The starting design is an 88-residue minibinder set against a helix-turn-helix DNA binding domain protein from Coopervirus.

Target sequence: MGLADTRHHSVQHLVDLLEPNPNLPDPLFKVADVAACHRDKMLELLGDGPELAAGLRKLLEAKDCFVRQALLDRVDAD

Starting binder: MSRKEKIRRLKEIKEKLKELRDNLSPGSFEKLKEILEELLEVGATKMARTFTEIAEKDKDASLKYLRQLIENVIFIIDVLIKKEEKQD

Predicted complex (target, then binder):
Amino acid sequence: MGLADTRHHSVQHLVDLLEPNPNLPDPLFKVADVAACHRDKMLELLGDGPELAAGLRKLLEAKDCFVRQALLDRVDAD
Amino acid sequence: MSRKEKIRRLKEIKEKLKELRDNLSPGSFEKLKEILEELLEVGATKMARTFTEIAEKDKDASLKYLRQLIENVIFIIDVLIKKEEKQD
Repeated sequence: MGLADTRHHSVQHLVDLLEPNPNLPDPLFKVADVAACHRDKMLELLGDGPELAAGLRKLLEAKDCFVRQALLDRVDAD
Repeated sequence: MSRKEKIRRLKEIKEKLKELRDNLSPGSFEKLKEILEELLEVGATKMARTFTEIAEKDKDASLKYLRQLIENVIFIIDVLIKKEEKQD
């Protein structure tokens, strides 16, 4: 654990990548925001370590898939 | 335009986007908008409008979201190519 409980750099990098782009239209923003909420809950419950980083990486990959599905839905609904 | 020509144009647009993604700079927002105009020309109108709107809002933000945006455009182009390849 770093000074003042700062997260390890590999975890913090993934935390930053999970931050939703505020300019996304709904439902793209909402999908990304749900993933950020999931991220926040895991950070509340879990300490730093390689499994937290791995879990956050997988969450990021899942979020990207869900955002892409929302894009497909938006394009196909035309 | 013919199905074969649309696929060819989509593949060309995809390659331009890959080059842009790999060489990001402050001018990349302008270049992205130019590439999105090519999508209008091939009939991918809703896709082009959606991504153009996002790109306009992001142009004064940071480049951190631009790579993700380009990756998402590439993803949708691949979906469109596969759709065109599956038509009778």

The binder lays its third and fourth helices against the target. Binder F51, F75, I76 and V79 cover the target's helical L71 and L72, with polar contacts to the neighbouring R68 and R74. Binder I54, K57, D58 and Y65 meet the target loop from P20 to P25.

Every structure and outcome here is computed, not measured in an assay. Each trial is compared with the baseline, the best design up to that point.

## Trial 1: T50V

Binder T50 rests against target R74 and hydrogen-bonds to it. The swap is expected to make little difference, and the baseline stands. Valine keeps threonine's branched shape but lacks its hydroxyl and only grazes R74, so the hydrogen bond seems dispensable here.

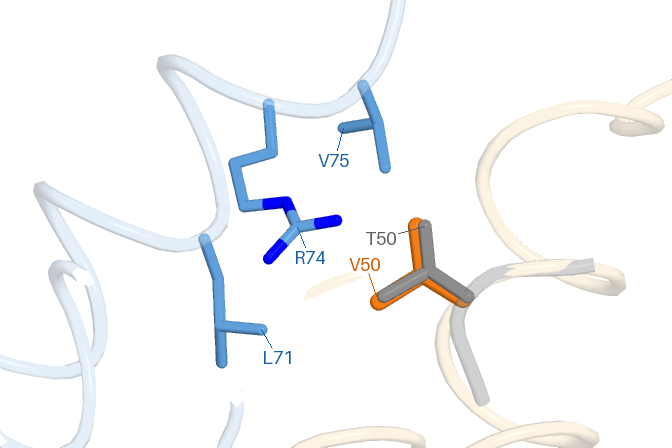
T50V beside target L71, R74 and V75, with the old side chain gray, the new one orange and the target's residues blue. Each close-up shows one of several predicted models, with close polar atoms joined by dashes; the discussion ignores those that don't recur across predictions.

## Trial 2: F51K

Binder F51 lies against target L71. Lysine is expected to hurt badly and is dropped. The variant cannot be placed reliably on the target, probably because a charged, flexible chain is poor cover for a leucine.

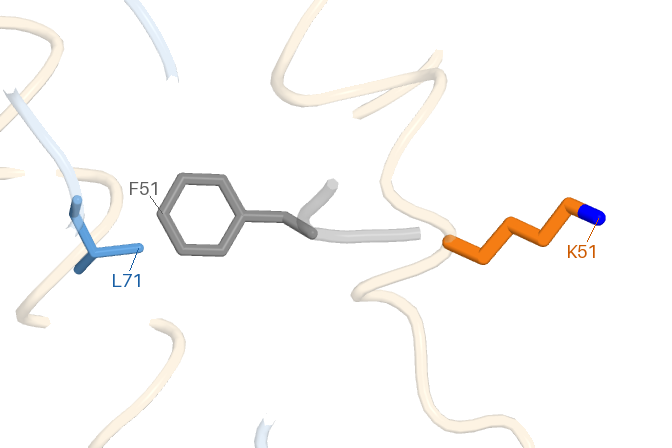
F51K near target L71, with the variant laid onto the earlier design's pose.

## Trial 3: K57R and F75I

Binder K57 touches target N23, while binder F75 spans target R68 and L72. Together the swaps are expected to hurt severely, and neither is kept. The binding position becomes uncertain. Losing the broad aromatic face is a plausible cause, though the arginine may contribute.

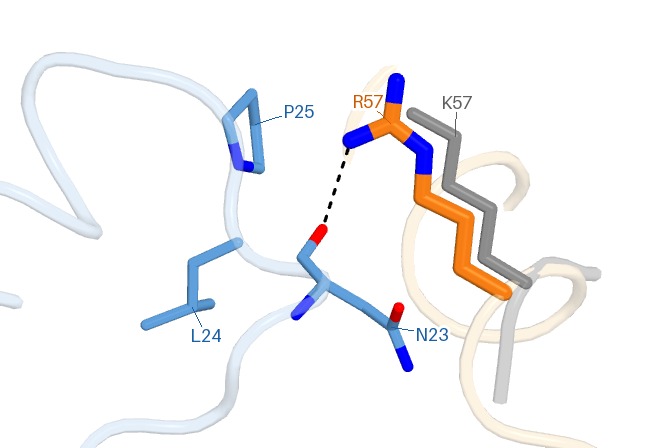
K57R beside target N23, L24 and P25.

## Trial 4: K46Q and F75V

Binder K46 lies along target R74 and D78, and F75 covers target R68 and L72. This pair is expected to hurt and is set aside. No dependable arrangement emerges. Valine may be too short to replace the ring, but the charge removed near D78 could also matter.

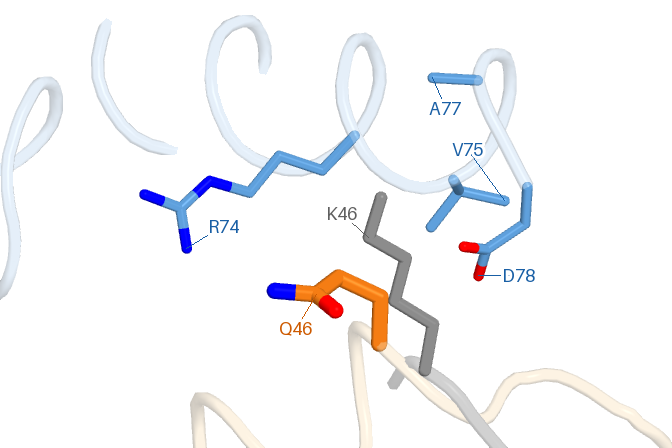
K46Q near target R74, V75, A77 and D78.

## Trial 5: Q68E

Binder Q68 only brushes target L17 and K63. With glutamate, no real change is expected, so the baseline stays. E68 forms a salt bridge with target K63 but also nears the like charge of target D64, and the effects may cancel. A new hydrogen bond from the binder's M47 backbone to target D78 brings no net gain.

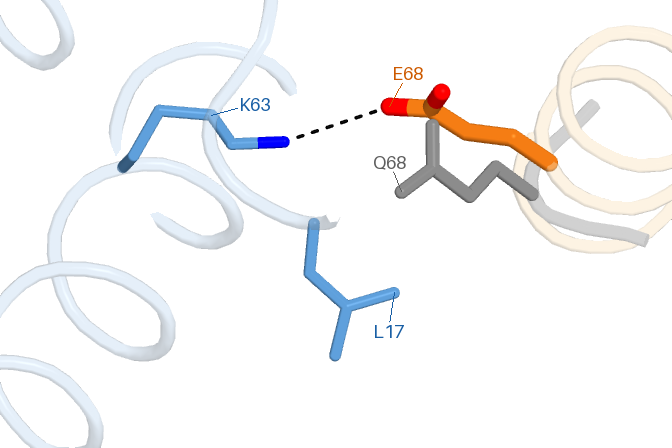
Q68E beside target L17 and K63.

## Trial 6: D58G

Binder D58, in the loop between the contacting helices, hydrogen-bonds to target N21 and N23. Removing its side chain is expected to be about neutral, and the swap is not kept. Glycine hardly reaches N23. The lost bonds may be worth little because water can satisfy the same groups.

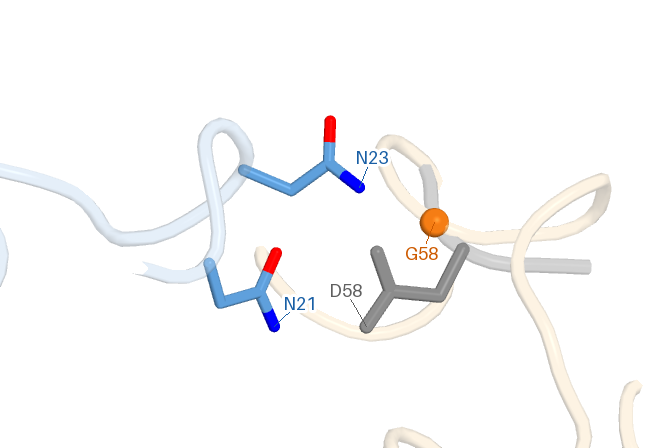
D58G beside target N21 and N23.

## Trial 7: K46R and F75M

Binder K46 contacts target R74 and D78, and F75 contacts target R68 and L72. The combination is expected to hurt, leaving the baseline in place. Again the complex is poorly defined. Position 46 stays positive this time, which turns suspicion toward the missing ring without proving the case.

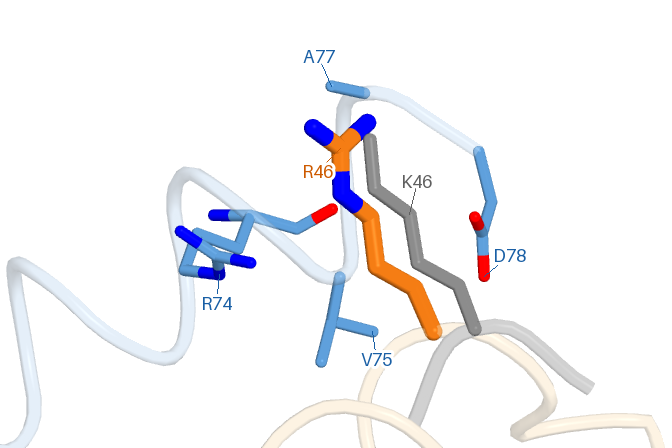
K46R near target R74, V75, A77 and D78.

## Trial 8: K57G and K83R

Binder K57 leans on target N23, and binder K83, on helix 4, has no lasting partner. These swaps are expected to help, and both enter the baseline. R83 forms a salt bridge with target D76, while G57 only skims target N23 and binder D58 loses its bond to that residue. Arginine's reach may secure the end of the interface, or glycine may ease the loop; the trial cannot separate them.

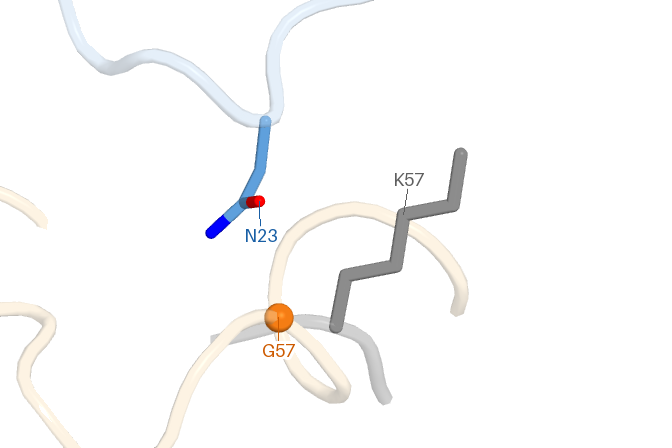
K57G beside target N23.

## Trial 9: K64R

Binder K64 hydrogen-bonds to the backbone of target D16. Arginine is expected to help greatly and is carried forward. It makes the same bond, but the surroundings shift: the backbones of binder I54 and D58 now hydrogen-bond to target N23, and binder A61 settles against target P22. The flat guanidinium group may hold helix 4 in a position that better fits the target loop.

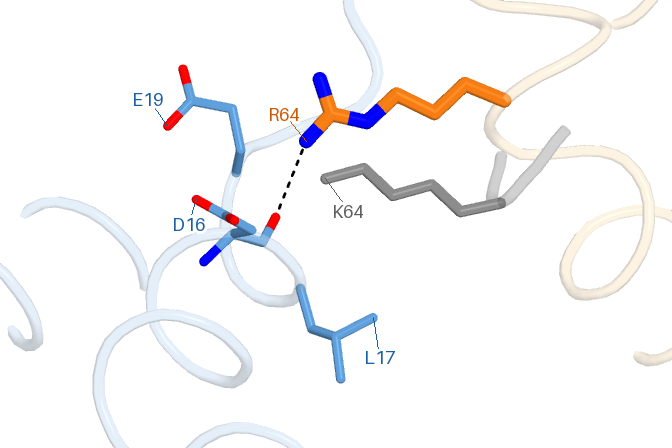
K64R beside target D16, L17 and E19.

## Trial 10: G57Y and F75I

Binder G57 makes glancing contact with target N23, and F75 sits over target R68 and L72. The pair is expected to hurt heavily and is discarded. No trustworthy placement remains. Tyrosine could crowd the loop, but isoleucine, valine and methionine at position 75 have all accompanied setbacks, suggesting that the ring matters.

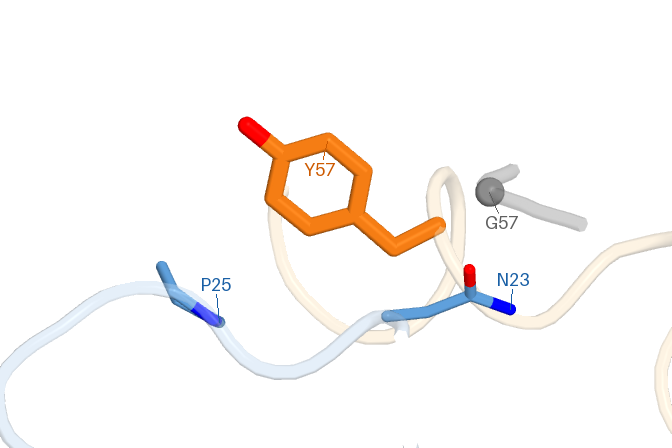
G57Y near target N23 and P25.

## Trial 11: M47I and I76V

Binder M47 scarcely meets target V75, while binder I76 presses on target L71 and L72. The two swaps are expected to help and join the baseline. I47 now nestles against target L71 and V75, which the smaller V76 touches only lightly. The nonpolar packing seems to be redistributed toward helix 3, though neither swap can be credited alone.

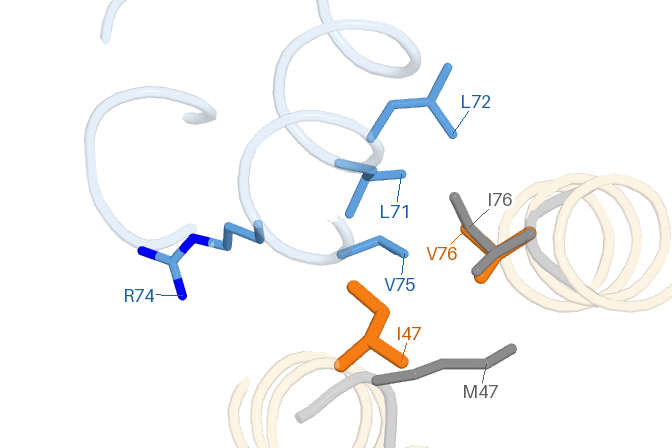
M47I and I76V around target L71, L72, R74 and V75.

## Trial 12: E15A and Y65D

Binder E15, on helix 1, makes no regular contact. Binder Y65 hydrogen-bonds to the backbone of target E19 and P20 and lies against N21. Changing both is expected to hurt a great deal, and neither is retained.

A15 and D65 both lack a stable partner. Binder A61 leaves target P22, and the I54 and D58 backbone bonds to target N23 give way to others from binder G57 and D58. Aspartate is probably too short to do tyrosine's job.

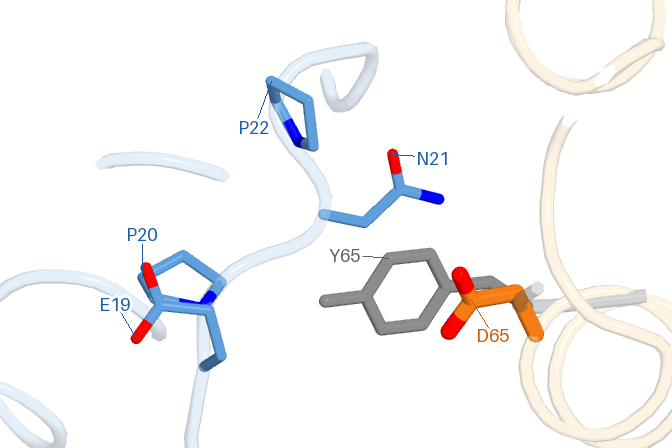
Y65D beside target E19, P20, N21 and P22.

## Trial 13: E30D

Binder E30 sits on helix 2, away from the target. Shortening it is expected to leave binding essentially unchanged, and the baseline holds. Aspartate keeps the charge and is likewise out of contact.

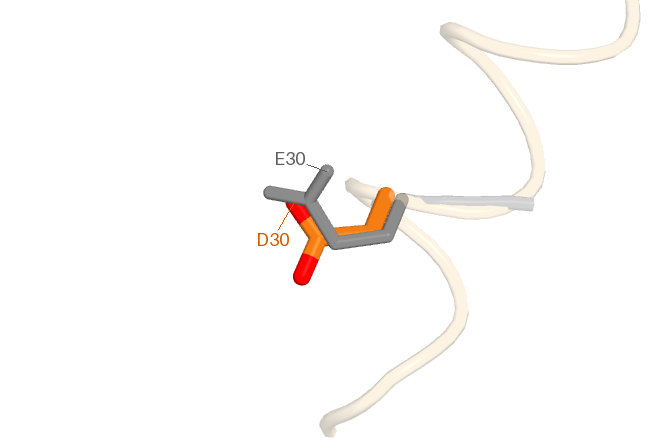
E30D, with no target residue close enough to be drawn.

## Trial 14: T50V and D60G

Binder T50 touches and hydrogen-bonds to target R74; binder D60, early in helix 4, has no consistent partner. Here the swaps are expected to hurt sharply, and both are dropped. V50 still lies against R74, G60 stays out of contact, and the loop contacts rearrange as in trial 12. T50V alone was neutral on an earlier baseline, so glycine loosening the helix is a reasonable but unproven explanation.

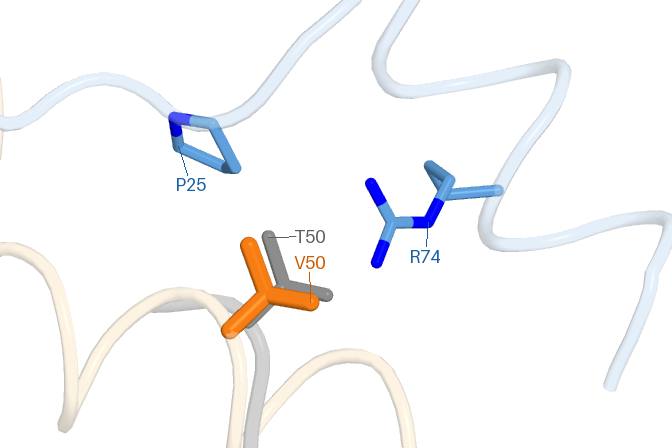
T50V between target P25 and R74.

## Trial 15: T50E

Binder T50 again starts out hydrogen-bonded to target R74. Glutamate is expected to hurt considerably and is not adopted. It does form a salt bridge with R74, but binder I47 loses target V75, and the I54 and D58 backbone bonds to target N23 are replaced by other loop bonds. The longer, charged side chain may win its partner at the cost of the overall fit.

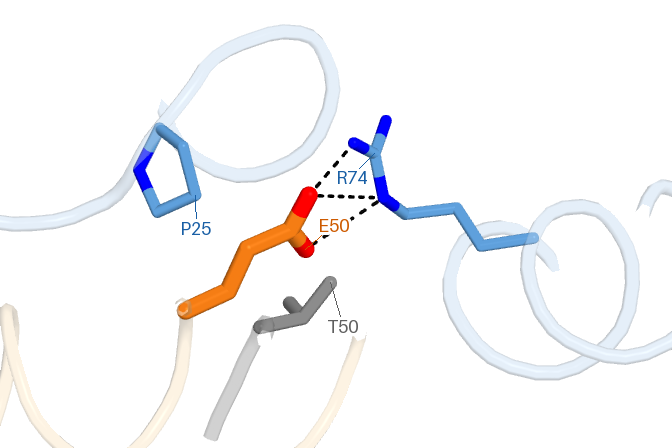
T50E between target P25 and R74.

## Trial 16: K59R and Y65D

Binder K59 has no settled contact, while Y65 holds the target's E19 and P20 backbone and touches N21. This pairing is expected to hurt badly, so the baseline is unchanged. Neither new residue engages the target. Binder R64 gains contact with target L17, but binder I54 and S62 lose hydrogen bonds to target N23, and A61 leaves target P22. As in trial 12, losing tyrosine is the likeliest cause, although it is never tested alone.

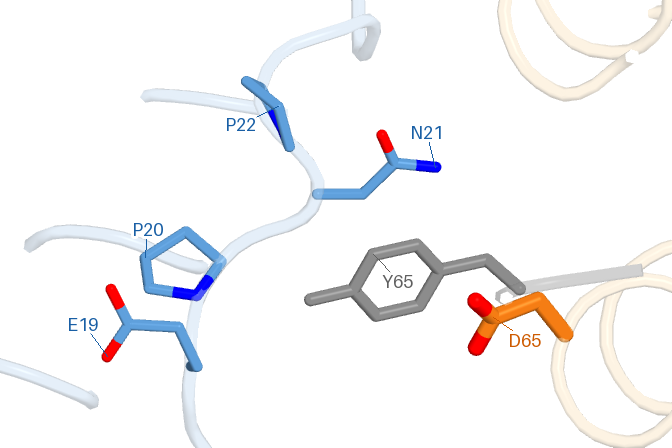
Y65D near target E19, P20, N21 and P22.

## The resulting design

The best design, from trial 11, carries M47I, K57G, K64R, I76V and K83R. Its interface is confidently modelled, and it is predicted to bind far better than the start.

Final binder: MSRKEKIRRLKEIKEKLKELRDNLSPGSFEKLKEILEELLEVGATKIARTFTEIAEGDKDASLRYLRQLIENVIFVIDVLIKREEKQD

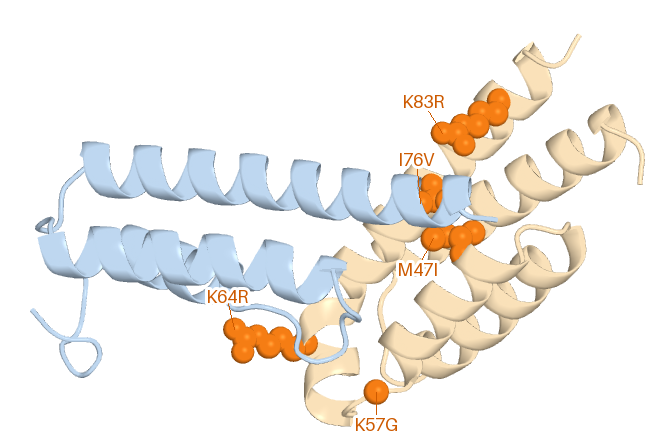
The whole final complex, with the target pale blue, the binder pale orange and the side chains that differ from the start as orange spheres.

## What the target wants

The predictions favor nonpolar cover over target L71, L72 and V75, supplied by binder I47, F51, F75 and V79, with a smaller valine accepted at 76. Around it, binder N72 hydrogen-bonds to target R68, compact T50 meets target R74, and R83 pairs with target D76.

Along the target loop, they favor a close fit: binder Y65 reaching the E19 and P20 backbone, small A61 against P22, and S62 and the binder backbone bonding to N23. Arginine at binder position 64, bonded to the target's D16 backbone, is the one swap predicted to give a large gain by itself.

The predictions argue against lysine at binder position 51 and glutamate at 50. On evidence from paired swaps only, they also discourage replacing the rings at 65 and 75 or putting glycine at 60. An added salt bridge appears worthwhile only when it avoids nearby like charges and preserves the surrounding fit.